User: What is the target, and where does the nanobody sit on it?

Expert: It is beta-phosphoglucomutase from Salipaludibacillus. The site combines the C-terminal helix and tail with the N-terminus and neighbouring loops and helices.

User: Here is the target: MKAVIFDLDGVLADTVEFHYLSIKKVAEREGVPFTREMNQQLQGMNRKHIMKEILKPSSKSYCDNEIDQLAELKNKYYIDYIQTLAPGDALPGMVDFLEELKSKKIRTAIASSSSNARTVLENLGITGYFDIIINAKDITRMKPDPEIFLKAADELEADYRECAAIEDSEAGLKAIKATPMFSVGIGEEPFLKHADLYLKNTKEISLERLSTAFINSMKRN

And the starting nanobody: QVQLQESGGGLVQAGGSLRLSCAASGRTFSVTIMGWFRQAPGTEREFVAAIDVGDGFPYYADSVKGRFTISIDKAKNTVYLQMNSLKPEDTAVYYCAALDLVRGRRTWDYWGQGTQVTVSS

Co-folded model of the target and the binder:
Amino acid sequence: MKAVIFDLDGVLADTVEFHYLSIKKVAEREGVPFTREMNQQLQGMNRKHIMKEILKPSSKSYCDNEIDQLAELKNKYYIDYIQTLAPGDALPGMVDFLEELKSKKIRTAIASSSSNARTVLENLGITGYFDIIINAKDITRMKPDPEIFLKAADELEADYRECAAIEDSEAGLKAIKATPMFSVGIGEEPFLKHADLYLKNTKEISLERLSTAFINSMKRN
Amino acid sequence: QVQLQESGGGLVQAGGSLRLSCAASGRTFSVTIMGWFRQAPGTEREFVAAIDVGDGFPYYADSVKGRFTISIDKAKNTVYLQMNSLKPEDTAVYYCAALDLVRGRRTWDYWGQGTQVTVSS
Repeated sequence: MKAVIFDLDGVLADTVEFHYLSIKKVAEREGVPFTREMNQQLQGMNRKHIMKEILKPSSKSYCDNEIDQLAELKNKYYIDYIQTLAPGDALPGMVDFLEELKSKKIRTAIASSSSNARTVLENLGITGYFDIIINAKDITRMKPDPEIFLKAADELEADYRECAAIEDSEAGLKAIKATPMFSVGIGEEPFLKHADLYLKNTKEISLERLSTAFINSMKRN
Repeated sequence: QVQLQESGGGLVQAGGSLRLSCAASGRTFSVTIMGWFRQAPGTEREFVAAIDVGDGFPYYADSVKGRFTISIDKAKNTVYLQMNSLKPEDTAVYYCAALDLVRGRRTWDYWGQGTQVTVSS
């Protein structure tokens, strides 16, 4: 196992609630419903797609420029929320796990759809653990398309079969499972149990557990 | 084609030590991981330990962790299993195995003929 590729939201940072709160402000302004269940189903998708989905029940027709403006408004709200992040706010167990990976010279990347990924990592004080941070602007297909994970492995110069990738969303896990990579699902959603390694929460991750699951995934004749 | 030859098995008292060797020959450049399995009579083969042949990253079964050490001599294409604090439960035929991750199968394709380890109480 040569590399580990991380999603950001719900894996390294407790930012799913910030996405919910920022989208909810836009939804209330536009007179459409928005729930945490809807937010969970939309995790891993890009901002423009999320706006299109939440505006479907509206009686108003929106052109692409209006969708872009609402996506930018959501982004302004989200930027305000992520300013509350500080060193030590990474999800439990993840800094210790990043230290283990660094000590064993396992390469690391961020595969996040968020254009704010670097800012979040900087506010958490963990940017230095990552060899590669994928720029969301360089991605043309959103999760569940595997593009972002394949690009992360390519920039790490790691063979796909020697990578593990970590997700907390259905779209994200589907993206990993479309690759030869070892999949890790973290969270409570039922779909995550289809990962090669399933964890209920981030406290359960360790290099020992990951490496044991990785080698045990090799088929016997 | 890859050929694997085990050596170093034998009879040892409980608490004792043995060192197994596995020499690889043939088209070894494609091998990415080498390891050890064991099989006691009436049981399935179980994983013991493995090593990445490129960077030496080791993998261990829980039952042997802290007692067994896997290592590699890349110049000789030989993997070693140092077995310390041996227990009667470690009695088995030990098989060397190898796999090629690059071919995308993630399957232990190559096997040695096995070497007997017997731990007497």

How should I read the results?

Expert: All structures and binding effects are computed from models of the interface, not measured. Numbering is sequential along each chain, not an antibody scheme. Mutations are in the nanobody, and each variant is compared with the parent, the best design so far.

User: What does T32N+D52E+D109N do?

Expert: It is expected to reduce affinity. In CDR2, Glu52 keeps the salt bridge to target Lys2 and adds a hydrogen bond to the Met1 backbone, while CDR1's Asn32 grazes target Glu162. However, CDR3 loses Asp109's hydrogen bond to target Asn221 and Leu101's contact with Met218, which may outweigh the gains.

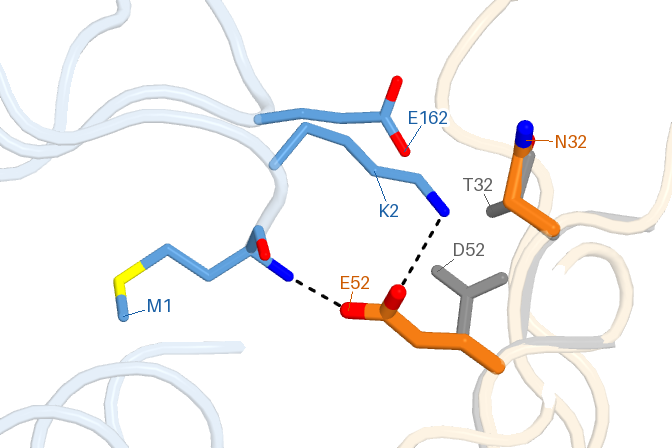
D52E and T32N near target Met1, Lys2 and Glu162, with old side chains gray, new ones orange and target residues blue. Dashes in these pictures mark polar contacts in a single prediction; the text counts only contacts that most of the models share.

User: And D55E+Y59N?

Expert: Predicted affinity is much lower, and no reliable binding mode emerges. In the parent's CDR2, Asp55 pairs with target Lys2, while Tyr59 hydrogen-bonds to the Met1 backbone and lies against Ser211, Phe214 and Ile215. Asparagine probably cannot cover that much helix.

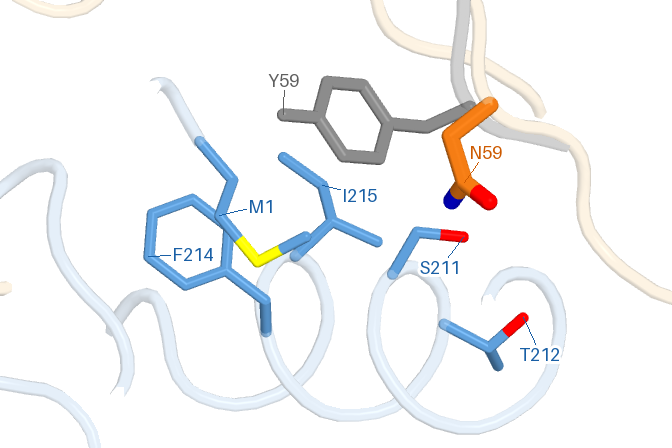
Y59N laid onto the parent's pose, near target Met1, Ser211, Phe214 and Ile215.

User: What about G54S+L99V+D109N?

Expert: This is predicted to be advantageous and becomes the parent. Ser54 gives CDR2 a hydrogen bond to target Lys2 that glycine lacked, plausibly helping. The shorter Val99 only brushes target Met218, and Asn109 loses the bond to Asn221. Meanwhile, binder Ile33 reaches Met218, Leu101 shifts from Met218 to Arg161, and Arg106 meets Phe182.

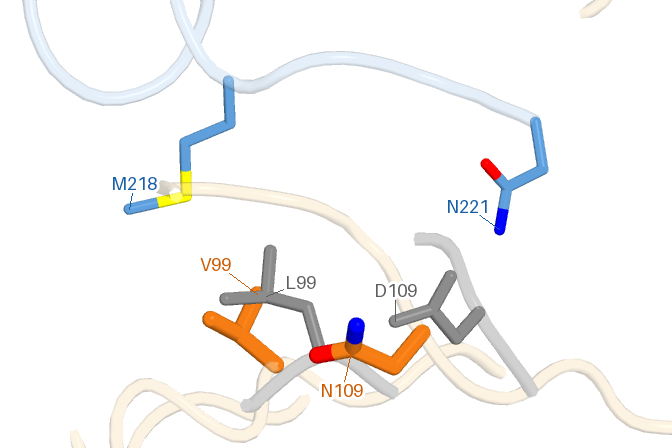
L99V and D109N beside target Met218 and Asn221.

User: How does L101F+T107S fare?

Expert: It is expected to enhance affinity, so both CDR3 mutations carry forward. Phe101 keeps leucine's contacts with target Arg161 and also reaches Glu162 and Met218, suggesting that the broad ring fills this spot better. Ser107 touches target Lys219 as threonine did. Binder Val99 settles against Met218, although Arg106 leaves Phe214 and Met218.

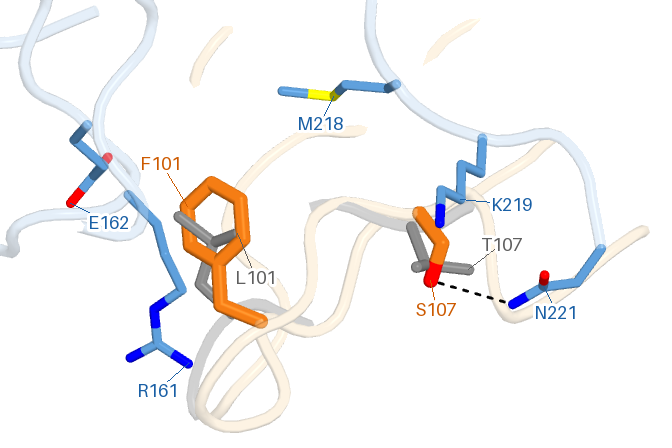
L101F and T107S with target Arg161, Glu162, Met218, Lys219 and Asn221.

User: What happens with D55G+R106I+N109Y?

Expert: Predicted affinity falls sharply, and the nanobody docks differently. Gly55 loses the salt bridge to target Lys2. Binder Arg106 had contacted Arg161 and Phe182 and hydrogen-bonded to Ser217 and Lys219, whereas Ile106 lands by target Met38, Leu42 and Lys56. Tyr109 meets target Pro57. Losing polar anchors may release the original pose.

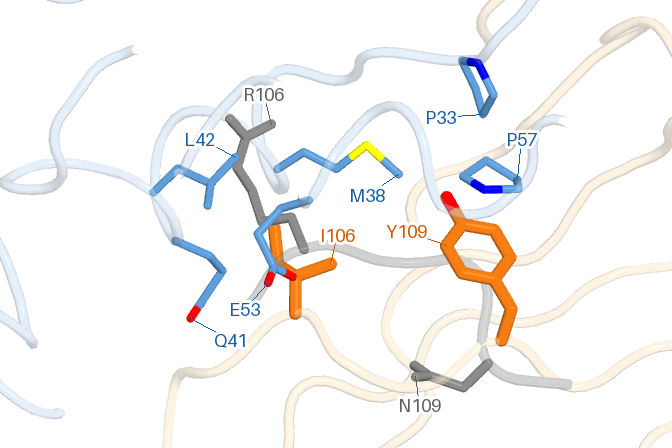
R106I and N109Y, with the old binder laid onto the new pose, near target Met38, Leu42 and Pro57.

User: And F101Y+W108A?

Expert: The pair is predicted to be severely damaging, leaving the pose uncertain. The parent's Trp108 spans target Ile215, Met218 and Arg220, with backbone bonds to Lys219 and Asn221. Alanine removes that large surface, a likely cost, though the hydroxyl added at binder position 101 may also matter.

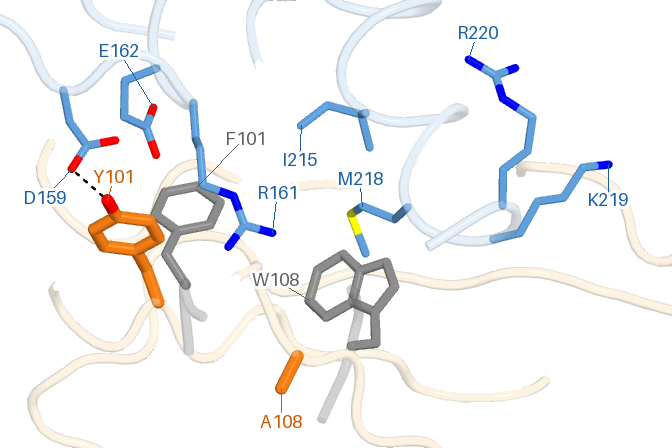
F101Y and W108A near target Arg161, Glu162, Ile215, Met218 and Arg220.

User: What comes of D52F+D55F+N109R?

Expert: It is expected to reduce affinity greatly, and no dependable complex forms in the model. Both aspartates formed salt bridges with target Lys2, which phenylalanine cannot do. Binder Asn109 only skimmed Asn221, so the lost acids seem the likelier cause.

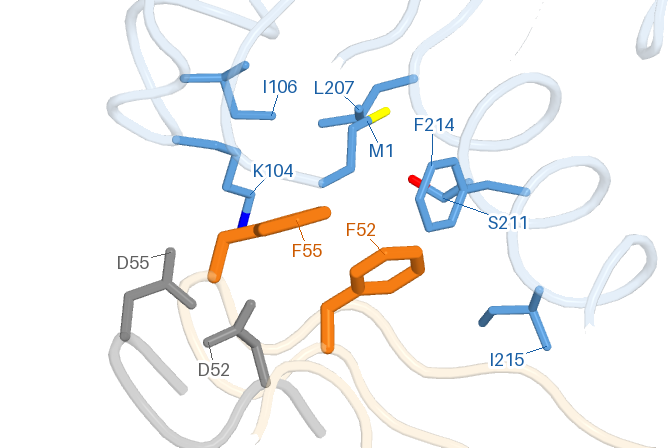
D52F and D55F near target Met1, Lys104, Ile106 and Phe214.

User: How about D55W+F101W+R106N?

Expert: Predicted affinity is far lower, with no trustworthy placement. The variant removes Asp55's charge beside target Lys2, enlarges the ring beside Arg161 and shortens Arg106, which reached Phe182 and Ser217. Any of these could contribute.

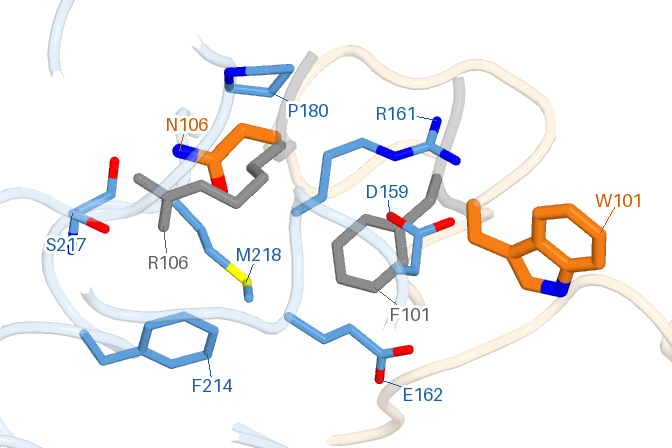
R106N and F101W laid onto the parent's pose, near target Arg161, Glu162, Ser217 and Met218.

User: And F57L+V99L+F101W?

Expert: This is predicted to be highly damaging, and the pose is unresolved. CDR2 loses the Phe57 ring that rested on target Lys104, Leu207 and Ser211. Leu99 restores the starting residue, but together with Trp101 it might crowd target Met218.

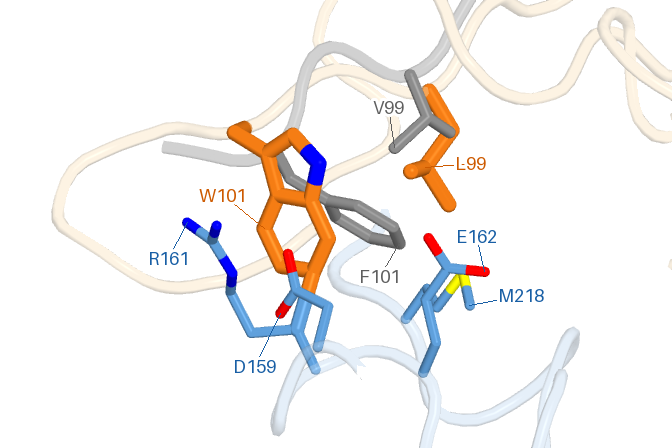
F101W and V99L near target Arg161, Glu162 and Met218.

User: What does D55L+R105Y do?

Expert: It is expected to reduce affinity. Leu55 still touches target Lys2 but cannot pair with its charge, a plausible cost. CDR3's Tyr105 loses arginine's faint contact with target Arg161. Framework Arg45 also loses its backbone bond to Arg220, and Tyr59 leaves Phe214.

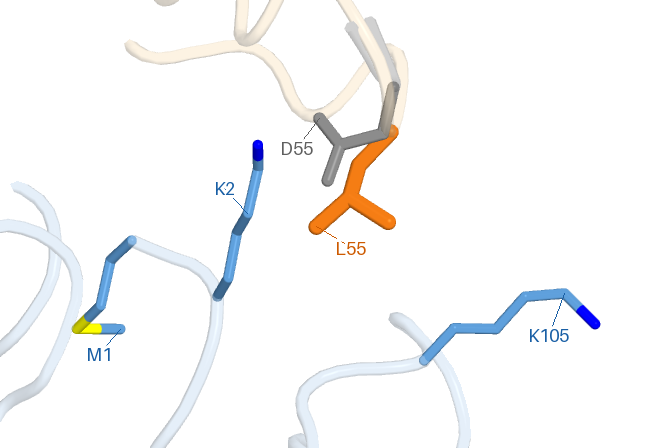
D55L beside target Met1, Lys2 and Lys105.

User: What about F101Y+R106K?

Expert: Predicted affinity is much lower. Tyr101 holds on to target Arg161 but loses Glu162 and Met218. Lys106 touches Arg161 and Met218, yet lacks arginine's Phe182 contact and its bonds to Ser217 and Lys219. Keeping an aromatic ring and a positive charge is apparently not enough.

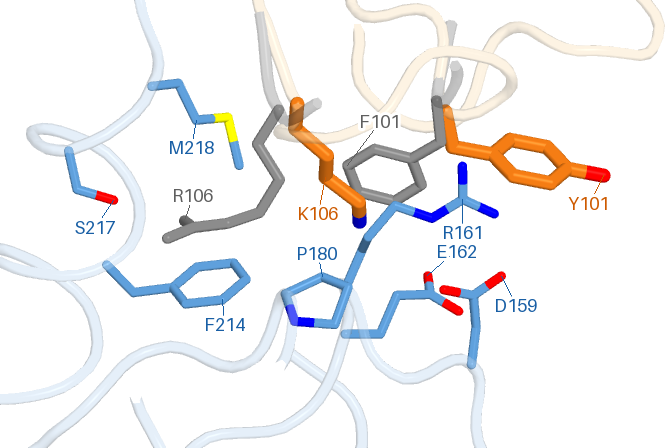
R106K and F101Y near target Arg161, Glu162, Ser217 and Met218.

User: How does D55Q+Y59A turn out?

Expert: It is predicted to be strongly damaging. Gln55 trades the Lys2 salt bridge for contact with target Ile106, and Ala59 retains only Ile215 among tyrosine's partners. Binder Phe47 and Ala50 leave Ile215, and Asp52 loses its salt bridge too. New contacts with target Met1, Glu162 and Phe214 seem not to compensate.

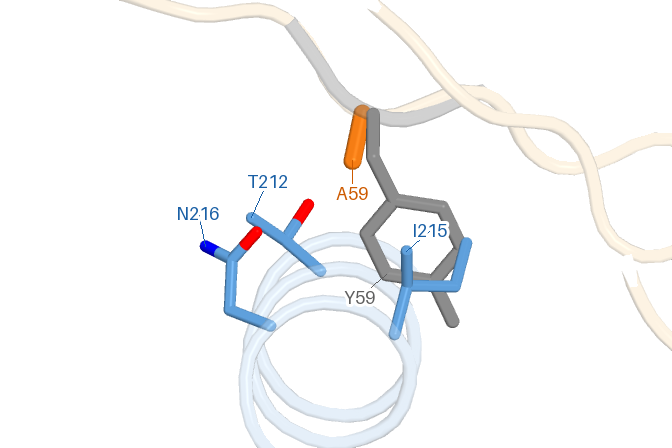
Y59A, with the old binder laid onto the new pose, near target Thr212, Ile215 and Asn216.

User: And D55E+V99T?

Expert: Predicted affinity is lower. Thr99 keeps valine's contact with target Met218, and binder Arg106 regains Phe214 and Met218. But Glu55 merely grazes target Lys2 and Arg107, and Asp52's salt bridge disappears as well. Side-chain length, as well as charge, appears to matter here.

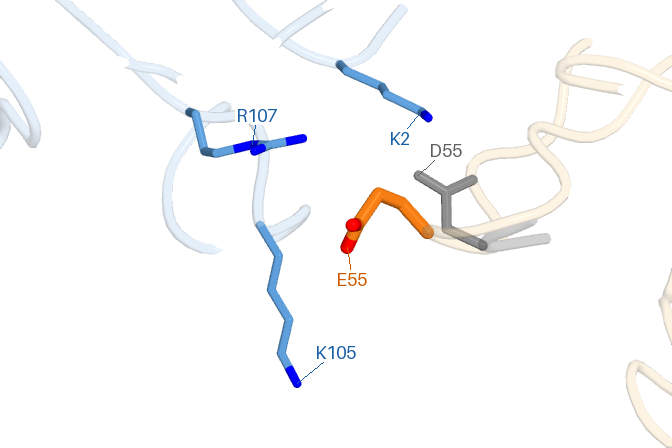
D55E near target Lys2, Lys105 and Arg107.

User: What happens with T32N+D52E+V102S?

Expert: It is expected to enhance affinity and becomes the parent. Glu52 keeps the target Lys2 salt bridge, bonds to the Met1 backbone and no longer sits close to the like-charged Glu162, which Asn32 brushes. Position 102 makes no steady contact before or after. Binder Arg106 gains Met218 while Ile33 loses it. T32N and D52E also appeared in the first variant, so their value may depend on context; the contacts do not clearly explain the reversal.

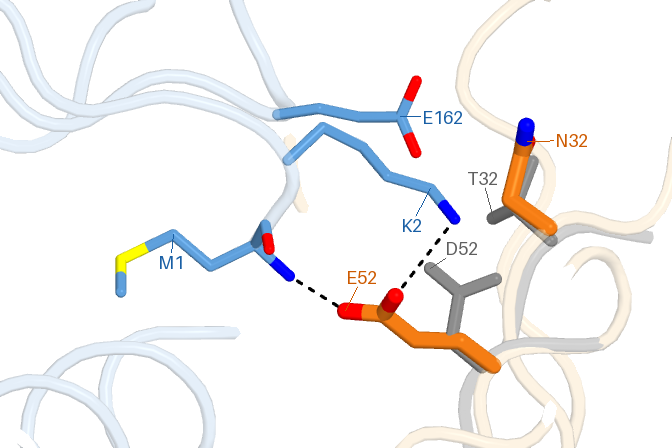
D52E and T32N near target Met1, Lys2 and Glu162.

User: And N32Y+S54G+R106F?

Expert: It is predicted to be very damaging, with no credible pose. Tyr32 adds bulk near target Glu162, and Gly54 gives up the hydrogen bond to Lys2. Phenylalanine cannot reproduce Arg106's side-chain bonds, which in this parent include a salt bridge to target Asp196. That is probably a substantial loss.

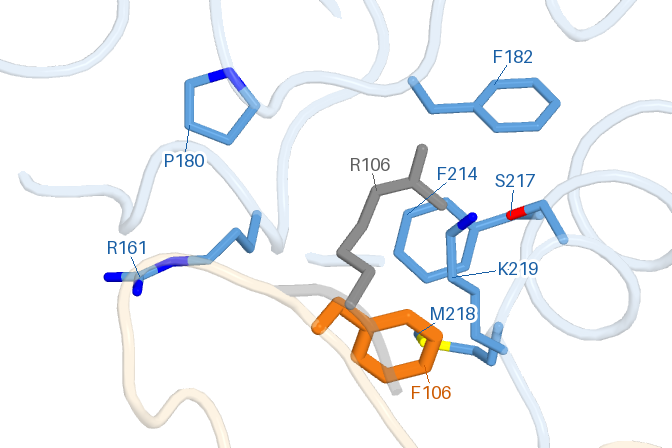
R106F laid onto the parent's pose, near target Arg161, Pro180, Phe182 and Ser217.

User: Which design is best overall?

Expert: The one carrying T32N+D52E+G54S+L99V+L101F+V102S+T107S+D109N. Its predicted affinity is far higher than the starting design's, and its interface is modelled with confidence.

Its sequence is: QVQLQESGGGLVQAGGSLRLSCAASGRTFSVNIMGWFRQAPGTEREFVAAIEVSDGFPYYADSVKGRFTISIDKAKNTVYLQMNSLKPEDTAVYYCAAVDFSRGRRSWNYWGQGTQVTVSS

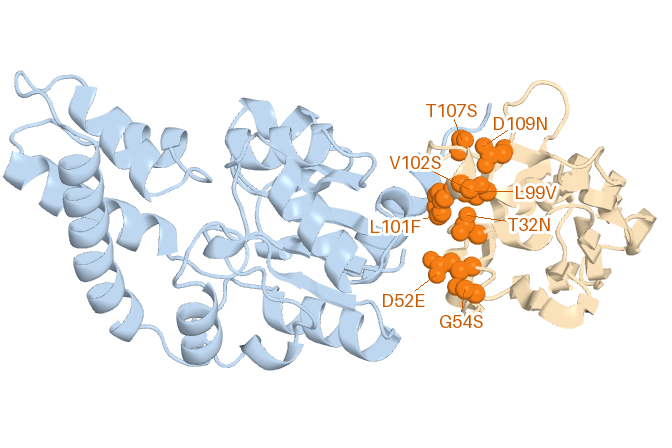
The final complex, with the target pale blue, the binder pale orange and side chains that differ from the start as orange spheres.

User: So what does this target want from a binder?

Expert: No mutation is tested alone, so individual credit is inferred. The predictions favor a polar CDR2 cluster around target Lys2: an acid at 52, serine at 54 and aspartate at 55. Every variant replacing Asp55 has lower predicted affinity, even with glutamate.

Along the C-terminal helix and tail, they favor broad aromatic surfaces. Binder Phe57 and Tyr59 cover target Ser211 and its neighbours, while Trp108 spans Ile215, Met218 and Arg220. Binder Ile33, Phe47 and Ala50 complete the hydrophobic patch around Ile215.

In CDR3, they also favor phenylalanine at 101, against target Arg161, Glu162 and Met218, and arginine at 106, reaching Pro180, Phe182, Asp196 and Ser217. Backbone bonds from binder residues 106 and 108 hold target Lys219.

The models argue against removing the acids beside target Lys2, shrinking the binder's aromatics at 57, 59 or 108, putting tyrosine or tryptophan at 101, and replacing Arg106, even with lysine.